# Designing a minibinder against a TIGR00725 family protein

The chemical problem at this site is to cover a mixed surface. Greasy side chains on helices and strands lie beside charged residues and backbone groups that need hydrogen-bond partners. The target is a TIGR00725 family protein from an Actinomycetes bacterium, and the binder has 65 residues.

Target sequence: MNTPPYVAVIGASNATEWELASAERVGQLLAEAGYVLVCGGLGGVMDAAARGSAAGGGISIGILPDNERDSASRHLTVAIATGFGEARNVIVARSADAVIAVGGDAVTQLRRLLPQMS

Starting binder sequence: MRRRARVRRYTEGEVREEEIESEEAILEEFERLASQPPPIVIVSKDPRRPIPLEEGLRFVVFVLL

The two are predicted to dock like this:
């Protein structure tokens, strides 16, 4: 009946162990709450969040930078190749009802995305 | 531009809330949070939908107004 909330998770591809563990836990909690995960679809935090979502039985959508899906996390439910490179992060942020930044680099990225989220 | 946000800080089961009255202040807070370990920061566009994170996690939520 109701459309579930979409929540994006962003973070580094070269993530620390804490960032990976946190992202995986976040993805699982979102899935258990019935929320759809959106991410950039690649490695690091993105892959960890998708892994957590899958473990929680959730749906995850990857918005990839490339023209092809070859680099997509294997844990995604849906992968969308955009060819927009880093610009696809605007799609990730705008598609979601909330954005979760895991790690300092991700918080900096989220700061840059704020104008696009209005 | 007069963007405002309600900021909720979740620490060990406590929630503290304040309003930030300008976009400049929001951006300055993001800069502070980016350097603090371990930073988990959330921007929410829908105040009606809670983000289901564990009590043990420390995080800050900006609810855009």
């Amino acid at each position: 009946m109701n459309t579930p909330p979409y929540v994006a998770v962003i973070g580094a591809s070269n993530a620390t162990e804490w960032e990976l563990a946190s992202a995986e836990r976040v993805g699982q909690l979102l899935a258990e709450a019935g929320y759809v995960l959106v991410c950039g679809g690649l490695g690091g935090v993105m892959d960890a969040a998708a892994r957590g979502s899958a473990a929680g039985g959730g749906i995850s959508i990857g918005i990839l930078p490339d023209n092809e899906r070859d680099s997509a996390s294997r844990h995604l439910t849906v992968a969308i190749a955009t060819g927009f490179g880093e610009a696809r992060n605007v799609i990730v942020a705008r598609s979601a009802d909330a954005v979760i930044a895991v790690g300092g680099d991700a918080v900096t990225q989220l700061r840059r995305l704020l104008p696009q989220m209005s | 531009m007069r963007r405002r946000a309600r900021v909720r800080r979740y620490t060990e089961g406590e929630v503290r809330e304040e309003e930030i009255e300008s976009e400049e202040a929001i951006l300055e807070e993001f800069e502070r949070l980016a350097s603090q370990p371990p930073p988990i920061v959330i921007v929410s566009k829908d105040p009606r939908r809670p983000i289901p994170l564990e009590e043990g996690l420390r995080f800050v939520v900006f609810v855009l107004l």

All structures and binding outcomes here are computed, and none has been checked by experiment. Each step makes substitutions in the binder and is compared with the baseline, the best design up to that point.

## Step 1

Problem: The binder's strand residue S44 grazes target D97 and A98. Its loop neighbour K45 hydrogen-bonds to the backbone of target R94, A96 and D97 and rests against D97 and M117. Does S44->Q + K45->R make the binder stickier?

Solution: Yes, it is predicted to be stickier, and both substitutions enter the baseline. Q44 remains peripheral. R45 bonds to the backbone of target A96, D97 and M117, while binder A34 gains contact with target G104. Arginine's branched tip may suit this cluster of backbone groups, though neither substitution is tested alone.

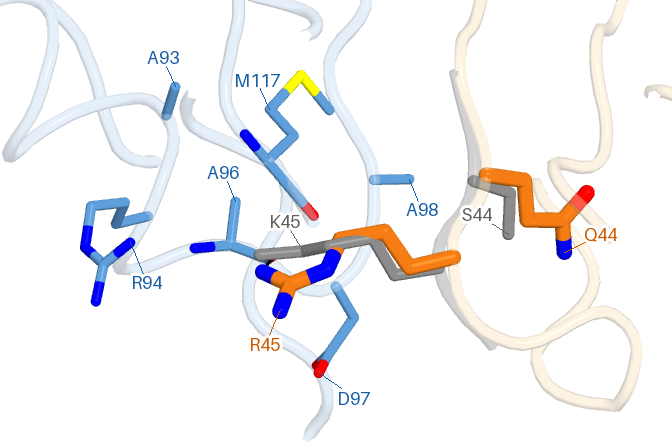
K45->R and S44->Q near target R94, A96, D97, A98 and M117, with old side chains gray, new ones orange and target residues blue. Throughout, dashed lines are the polar contacts of just the one model drawn; the text counts only contacts that most of the models share.

## Step 2

Problem: In the binder's loops, R3 hydrogen-bonds to target S118, and P52 nestles against target L30, A33 and Y35. Is R3->K + P52->S predicted to strengthen or weaken binding?

Solution: It is predicted to weaken binding greatly, so the baseline stands. The variant cannot be placed reliably, leaving its contacts unknown. Serine may forfeit proline's rigidity and nonpolar fit, but K3 could also contribute.

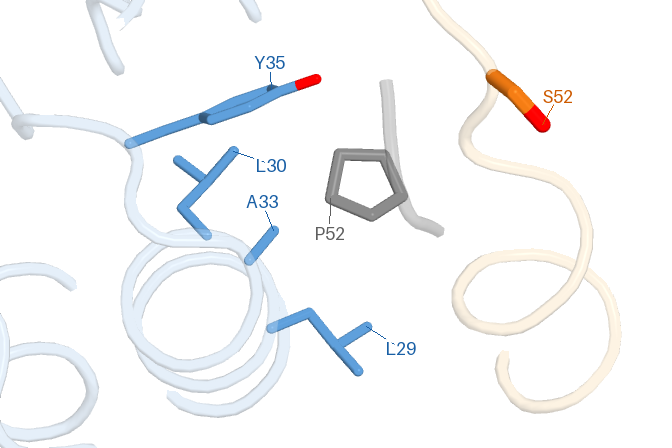
P52->S, overlaid on the baseline's pose, beside target L29, L30, A33 and Y35.

## Step 3

Problem: Binder loop residue P38 lies against target W18. Is binding impaired by P38->Y?

Solution: Not at all; predicted binding is enhanced, and Y38 joins the baseline. Its partner is still W18. Tyrosine's broad aromatic ring probably covers the tryptophan better than proline's small one.

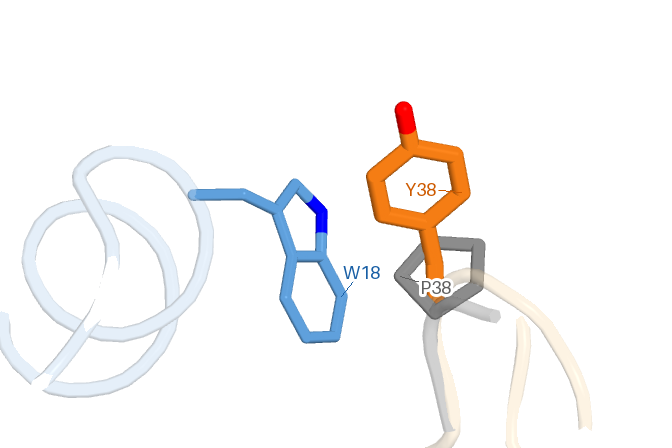
P38->Y beside target W18.

## Step 4

Problem: Binder strand residue I42 touches target I100. In the loops, D46 forms a backbone hydrogen bond with target D97, bringing like charges close, and E55 has no lasting contact. Would you expect I42->V + D46->R + E55->P to destabilise the complex?

Solution: No, predicted stability stays about the same, and the baseline is kept. V42 still meets I100, R46 adds a salt bridge to D97, and P55 stays clear of the target. Binder R48 and R49 gain contact with target D97 and Y35 respectively, but R49 loses its bond to target T3's backbone. Gains and losses may cancel.

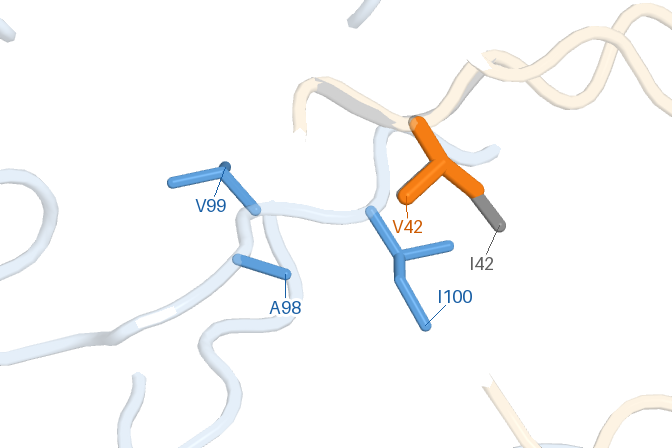
I42->V beside target A98, V99 and I100.

## Step 5

Problem: Binder loop residue R2 has no regular partner, while D46 bonds to the backbone of target D97. Would R2->P + D46->R tighten or loosen the grip?

Solution: Neither, according to the prediction, so nothing is carried forward. Binder M1 and P2 settle against target L114, and M1 also reaches P115. R46 keeps the backbone bond without a salt bridge. Binder R48 again meets D97 and R49 again releases T3, so the added contacts bring no net benefit.

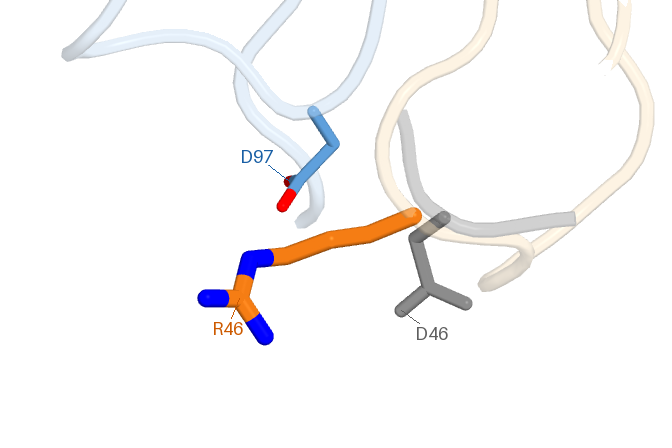
D46->R beside target D97.

## Step 6

Problem: L64, in the binder's last strand, only brushes target L114. Would L64->V disrupt binding?

Solution: No, predicted binding looks undisturbed, and the baseline retains L64. Valine makes the same glancing contact, suggesting that little depends on side-chain length here.

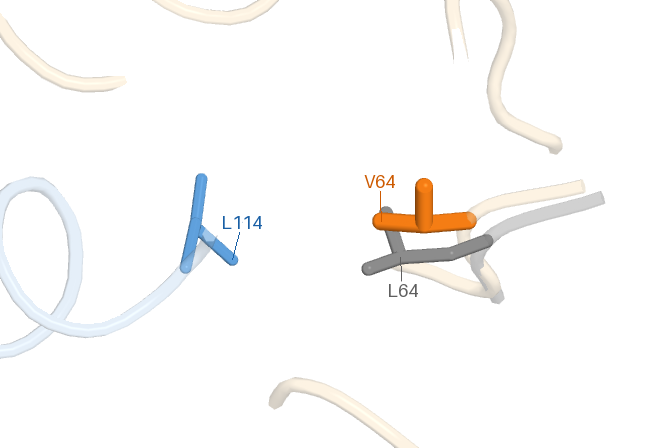
L64->V near target L114.

## Step 7

Problem: F30, on the binder's helix, presses against L110, R111 and L114 of a target helix. Does F30->Q make the binder stickier?

Solution: No, it is predicted to be less sticky, and F30 stays. Q30 touches R111 but loses both leucines, and a new contact between binder R3 and target S118 does not compensate. A polar amide is probably poor cover for this greasy patch.

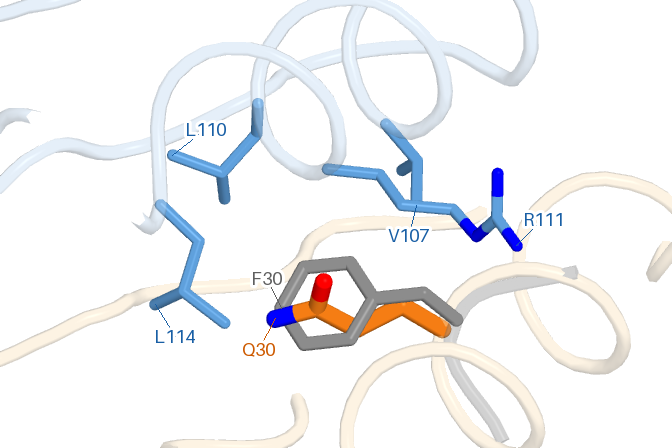
F30->Q facing target V107, L110, R111 and L114.

## Step 8

Problem: Binder strand residue T11 makes no lasting target contact, helix residue E31 forms a salt bridge with target R111, and I42 touches target I100. Is T11->I + E31->D + I42->V predicted to strengthen or weaken binding?

Solution: It is predicted to strengthen binding, and all three enter the baseline. D31 keeps the salt bridge, V42 keeps I100, and I11 remains off the interface, so the contacts do not explain the gain. Shorter side chains might fit more neatly, or isoleucine might steady its strand, but no single substitution can take the credit.

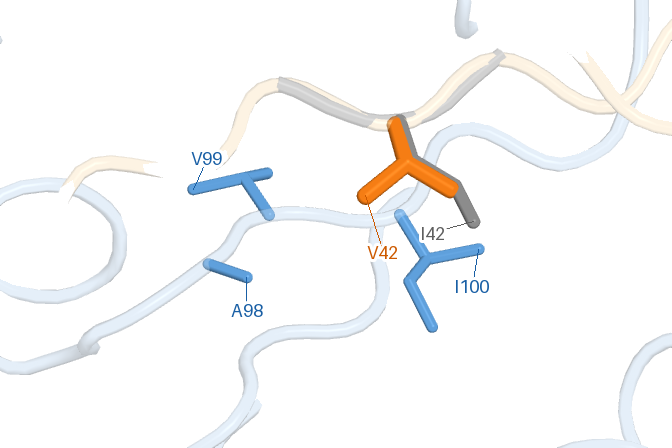
I42->V next to target A98, V99 and I100.

## Step 9

Problem: Binder D46 still bonds to the backbone of target D97, with their negative charges close together. Is binding impaired by D46->R alone?

Solution: Yes, predicted binding is impaired, and D46 stays. R46 preserves the backbone bond and gains a salt bridge with D97, so the contacts leave the decline unexplained. An exposed salt bridge may be worth little, and binder R45, R48 and R49 already make this loop very positive.

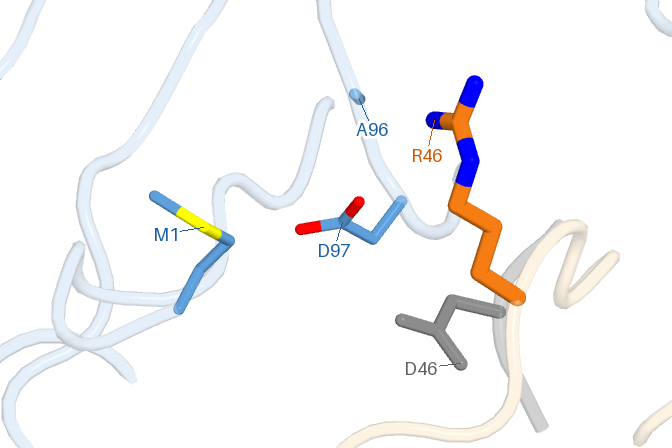
D46->R near target M1, A96 and D97.

## Step 10

Problem: Binder helix residue A34 fits against target G104 and V107, while strand residue I40 touches target W18. Would you expect A34->L + I40->V to destabilise the complex?

Solution: Yes, the complex is predicted to be greatly destabilised, and the baseline holds. Both positions keep their partners. Despite some new contacts elsewhere, binder D31 no longer packs against target R111, nor R45 against target R94. Leucine may wedge the helices apart, or valine may cover W18 less well; their effects cannot be separated.

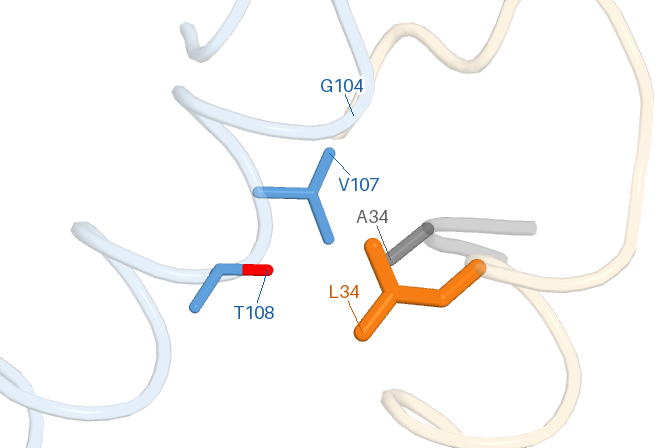
A34->L facing target G104, V107 and T108.

## Step 11

Problem: Binder V42 touches target I100, while loop residues D46 and P50 make backbone hydrogen bonds to target D97 and Y35 respectively. Would V42->I + D46->R + P50->Y tighten or loosen the grip?

Solution: It is predicted to loosen it, and none is adopted. I42 and Y50 preserve their contacts, and binder R3 bonds to target S118. R46 gains a salt bridge with D97 but loses the backbone bond. Since D46->R is unfavorable alone on this baseline, it may account for the decline.

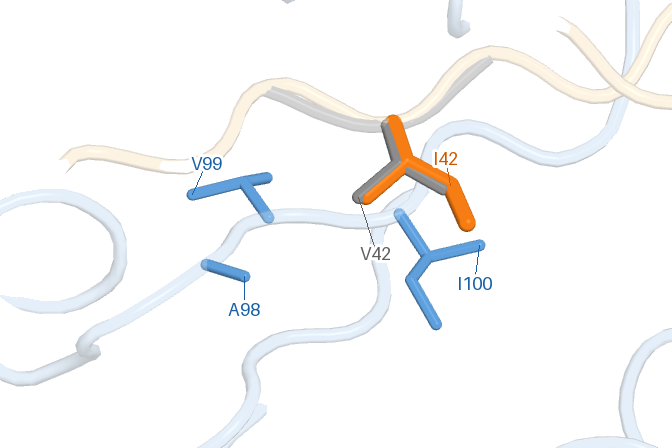
V42->I beside target A98, V99 and I100.

## Step 12

Problem: Binder F30 spans target L110, R111 and L114. Would F30->V disrupt binding?

Solution: Yes, predicted binding suffers, so F30 remains. V30 reaches only R111. Binder L27 and V41 pick up the target leucines, but A34 loses target G104 and R45 stops packing against target R94. Valine is nonpolar, so greasiness without reach appears insufficient.

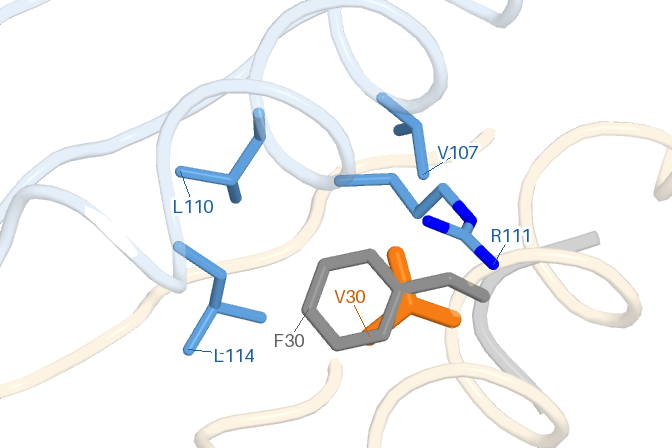
F30->V facing target V107, L110, R111 and L114.

## Step 13

Problem: On the binder's helix, F30 covers target L110, R111 and L114, and L33 grazes target V107. Loop residue L57 skims target V26 and L29. Does F30->L + L33->A + L57->I make the binder stickier?

Solution: No, it is predicted to be far less sticky, and the baseline is unchanged. Binder L30 retains only R111, A33 loses touch with the target, and I57 meets target R25. Contacts shift elsewhere too, with binder V43 losing target L114. Even leucine seems unable to replace the aromatic ring, although the other substitutions may share the cost.

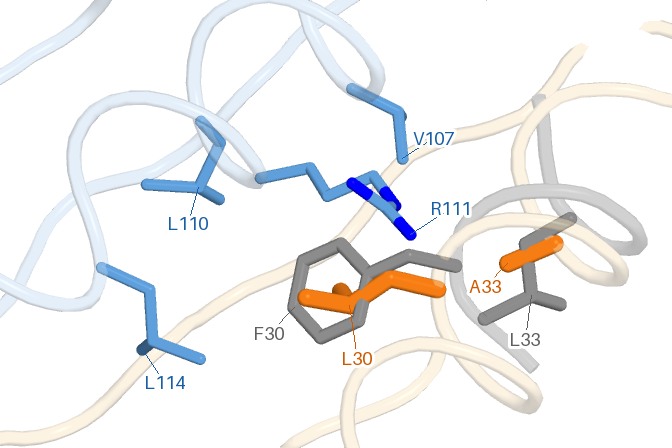
F30->L and L33->A near target V107, L110, R111 and L114.

## Step 14

Problem: Binder F30 rests on target L110, R111 and L114, and D46 bonds to target D97's backbone. Is F30->T + D46->H predicted to strengthen or weaken binding?

Solution: It is predicted to weaken binding sharply, and neither is kept. T30 contacts only R111, while H46 preserves the backbone bond and leans on D97. Small, polar threonine probably leaves the leucines poorly covered, like the other replacements for F30, though histidine's share is unknown.

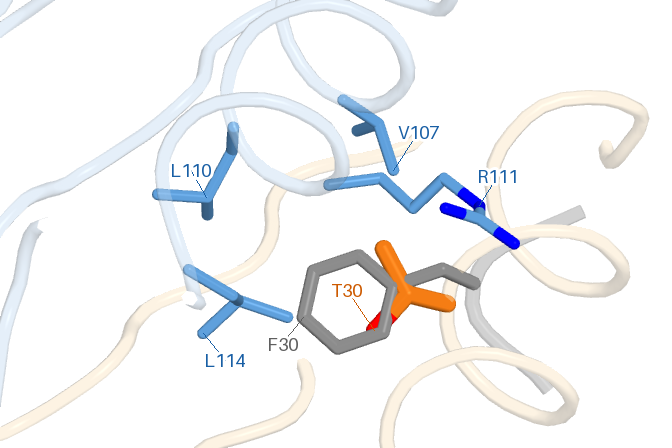
F30->T facing target V107, L110, R111 and L114.

## Step 15

Problem: Binder helix residue L27 touches target R111, D46 bonds to target D97's backbone, and loop residue L53 lies on target V26 and L29. Is binding impaired by L27->F + D46->S + L53->G?

Solution: Yes, predicted binding is severely impaired, and the baseline stays. F27 adds contact with target L114, but S46 loses the backbone bond and G53 makes no lasting contact. Neighbouring binder P52 also loses target L30. Glycine plausibly removes a nonpolar anchor and slackens the loop, though no substitution is isolated.

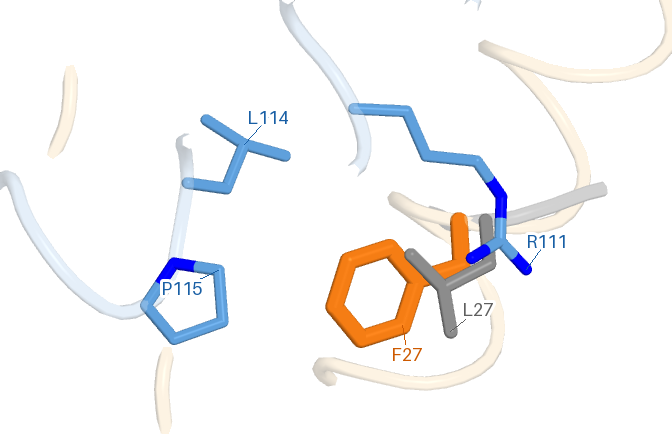
L27->F near target R111, L114 and P115.

## Step 16

Problem: Binder loop residue P39 hydrogen-bonds through its backbone to target G103 and sits against G103 and V107. Would you expect P39->I to destabilise the complex?

Solution: No, predicted stability is about the same, and P39 is retained. I39 keeps the bond and contact with G103 but loses V107, while binder A34 loses target G104. The backbone bond may matter more here than the proline ring.

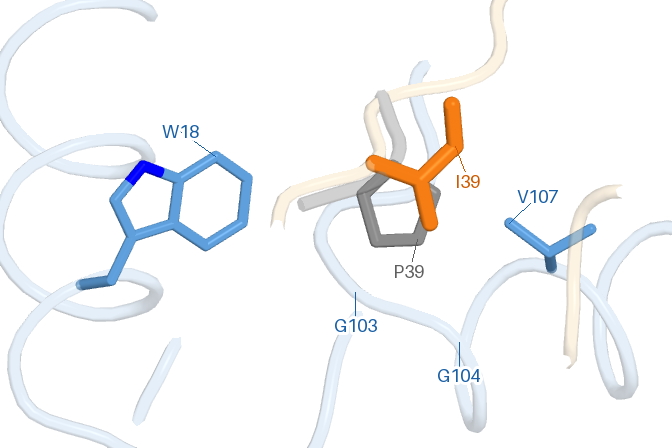
P39->I among target W18, G103, G104 and V107.

## The resulting design

The best design is the baseline from step 8, carrying T11->I + E31->D + P38->Y + I42->V + S44->Q + K45->R. It is predicted to bind far better than the starting binder, with a confidently modelled interface.

Final binder sequence: MRRRARVRRYIEGEVREEEIESEEAILEEFDRLASQPYPIVVVQRDPRRPIPLEEGLRFVVFVLL

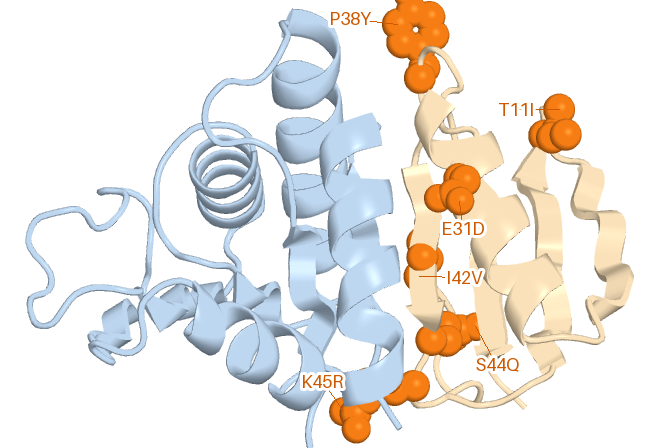
The whole final complex, with the target pale blue, the binder pale orange and side chains that differ from the start as orange spheres.

## What this target wants from a binder

The predictions favor a binder strand that pairs with the target's backbone, with nonpolar side chains packed around it. Binder P39, V41 and V43 bond to target G103, A101 and V99, and V42 meets I100. In the following loop, R45 suits the backbone groups around target A96 and M117.

The clearest side-chain preferences are aromatic: phenylalanine at binder position 30 for target L110, R111 and L114, and tyrosine at 38 for target W18. The favored design also has an acid at 31 facing target R111. Evidence from combined substitutions supports keeping small A34 against target G104 and V107, I40 against W18, and nonpolar P52 and L53 on the target's V26 to Y35 stretch.

Binder positions 39 and 64 tolerate the nonpolar replacements tried. The predictions argue against smaller or polar residues at 30, against stripping the side chains at 52 and 53, and against arginine at 46, even though it can form a salt bridge with target D97.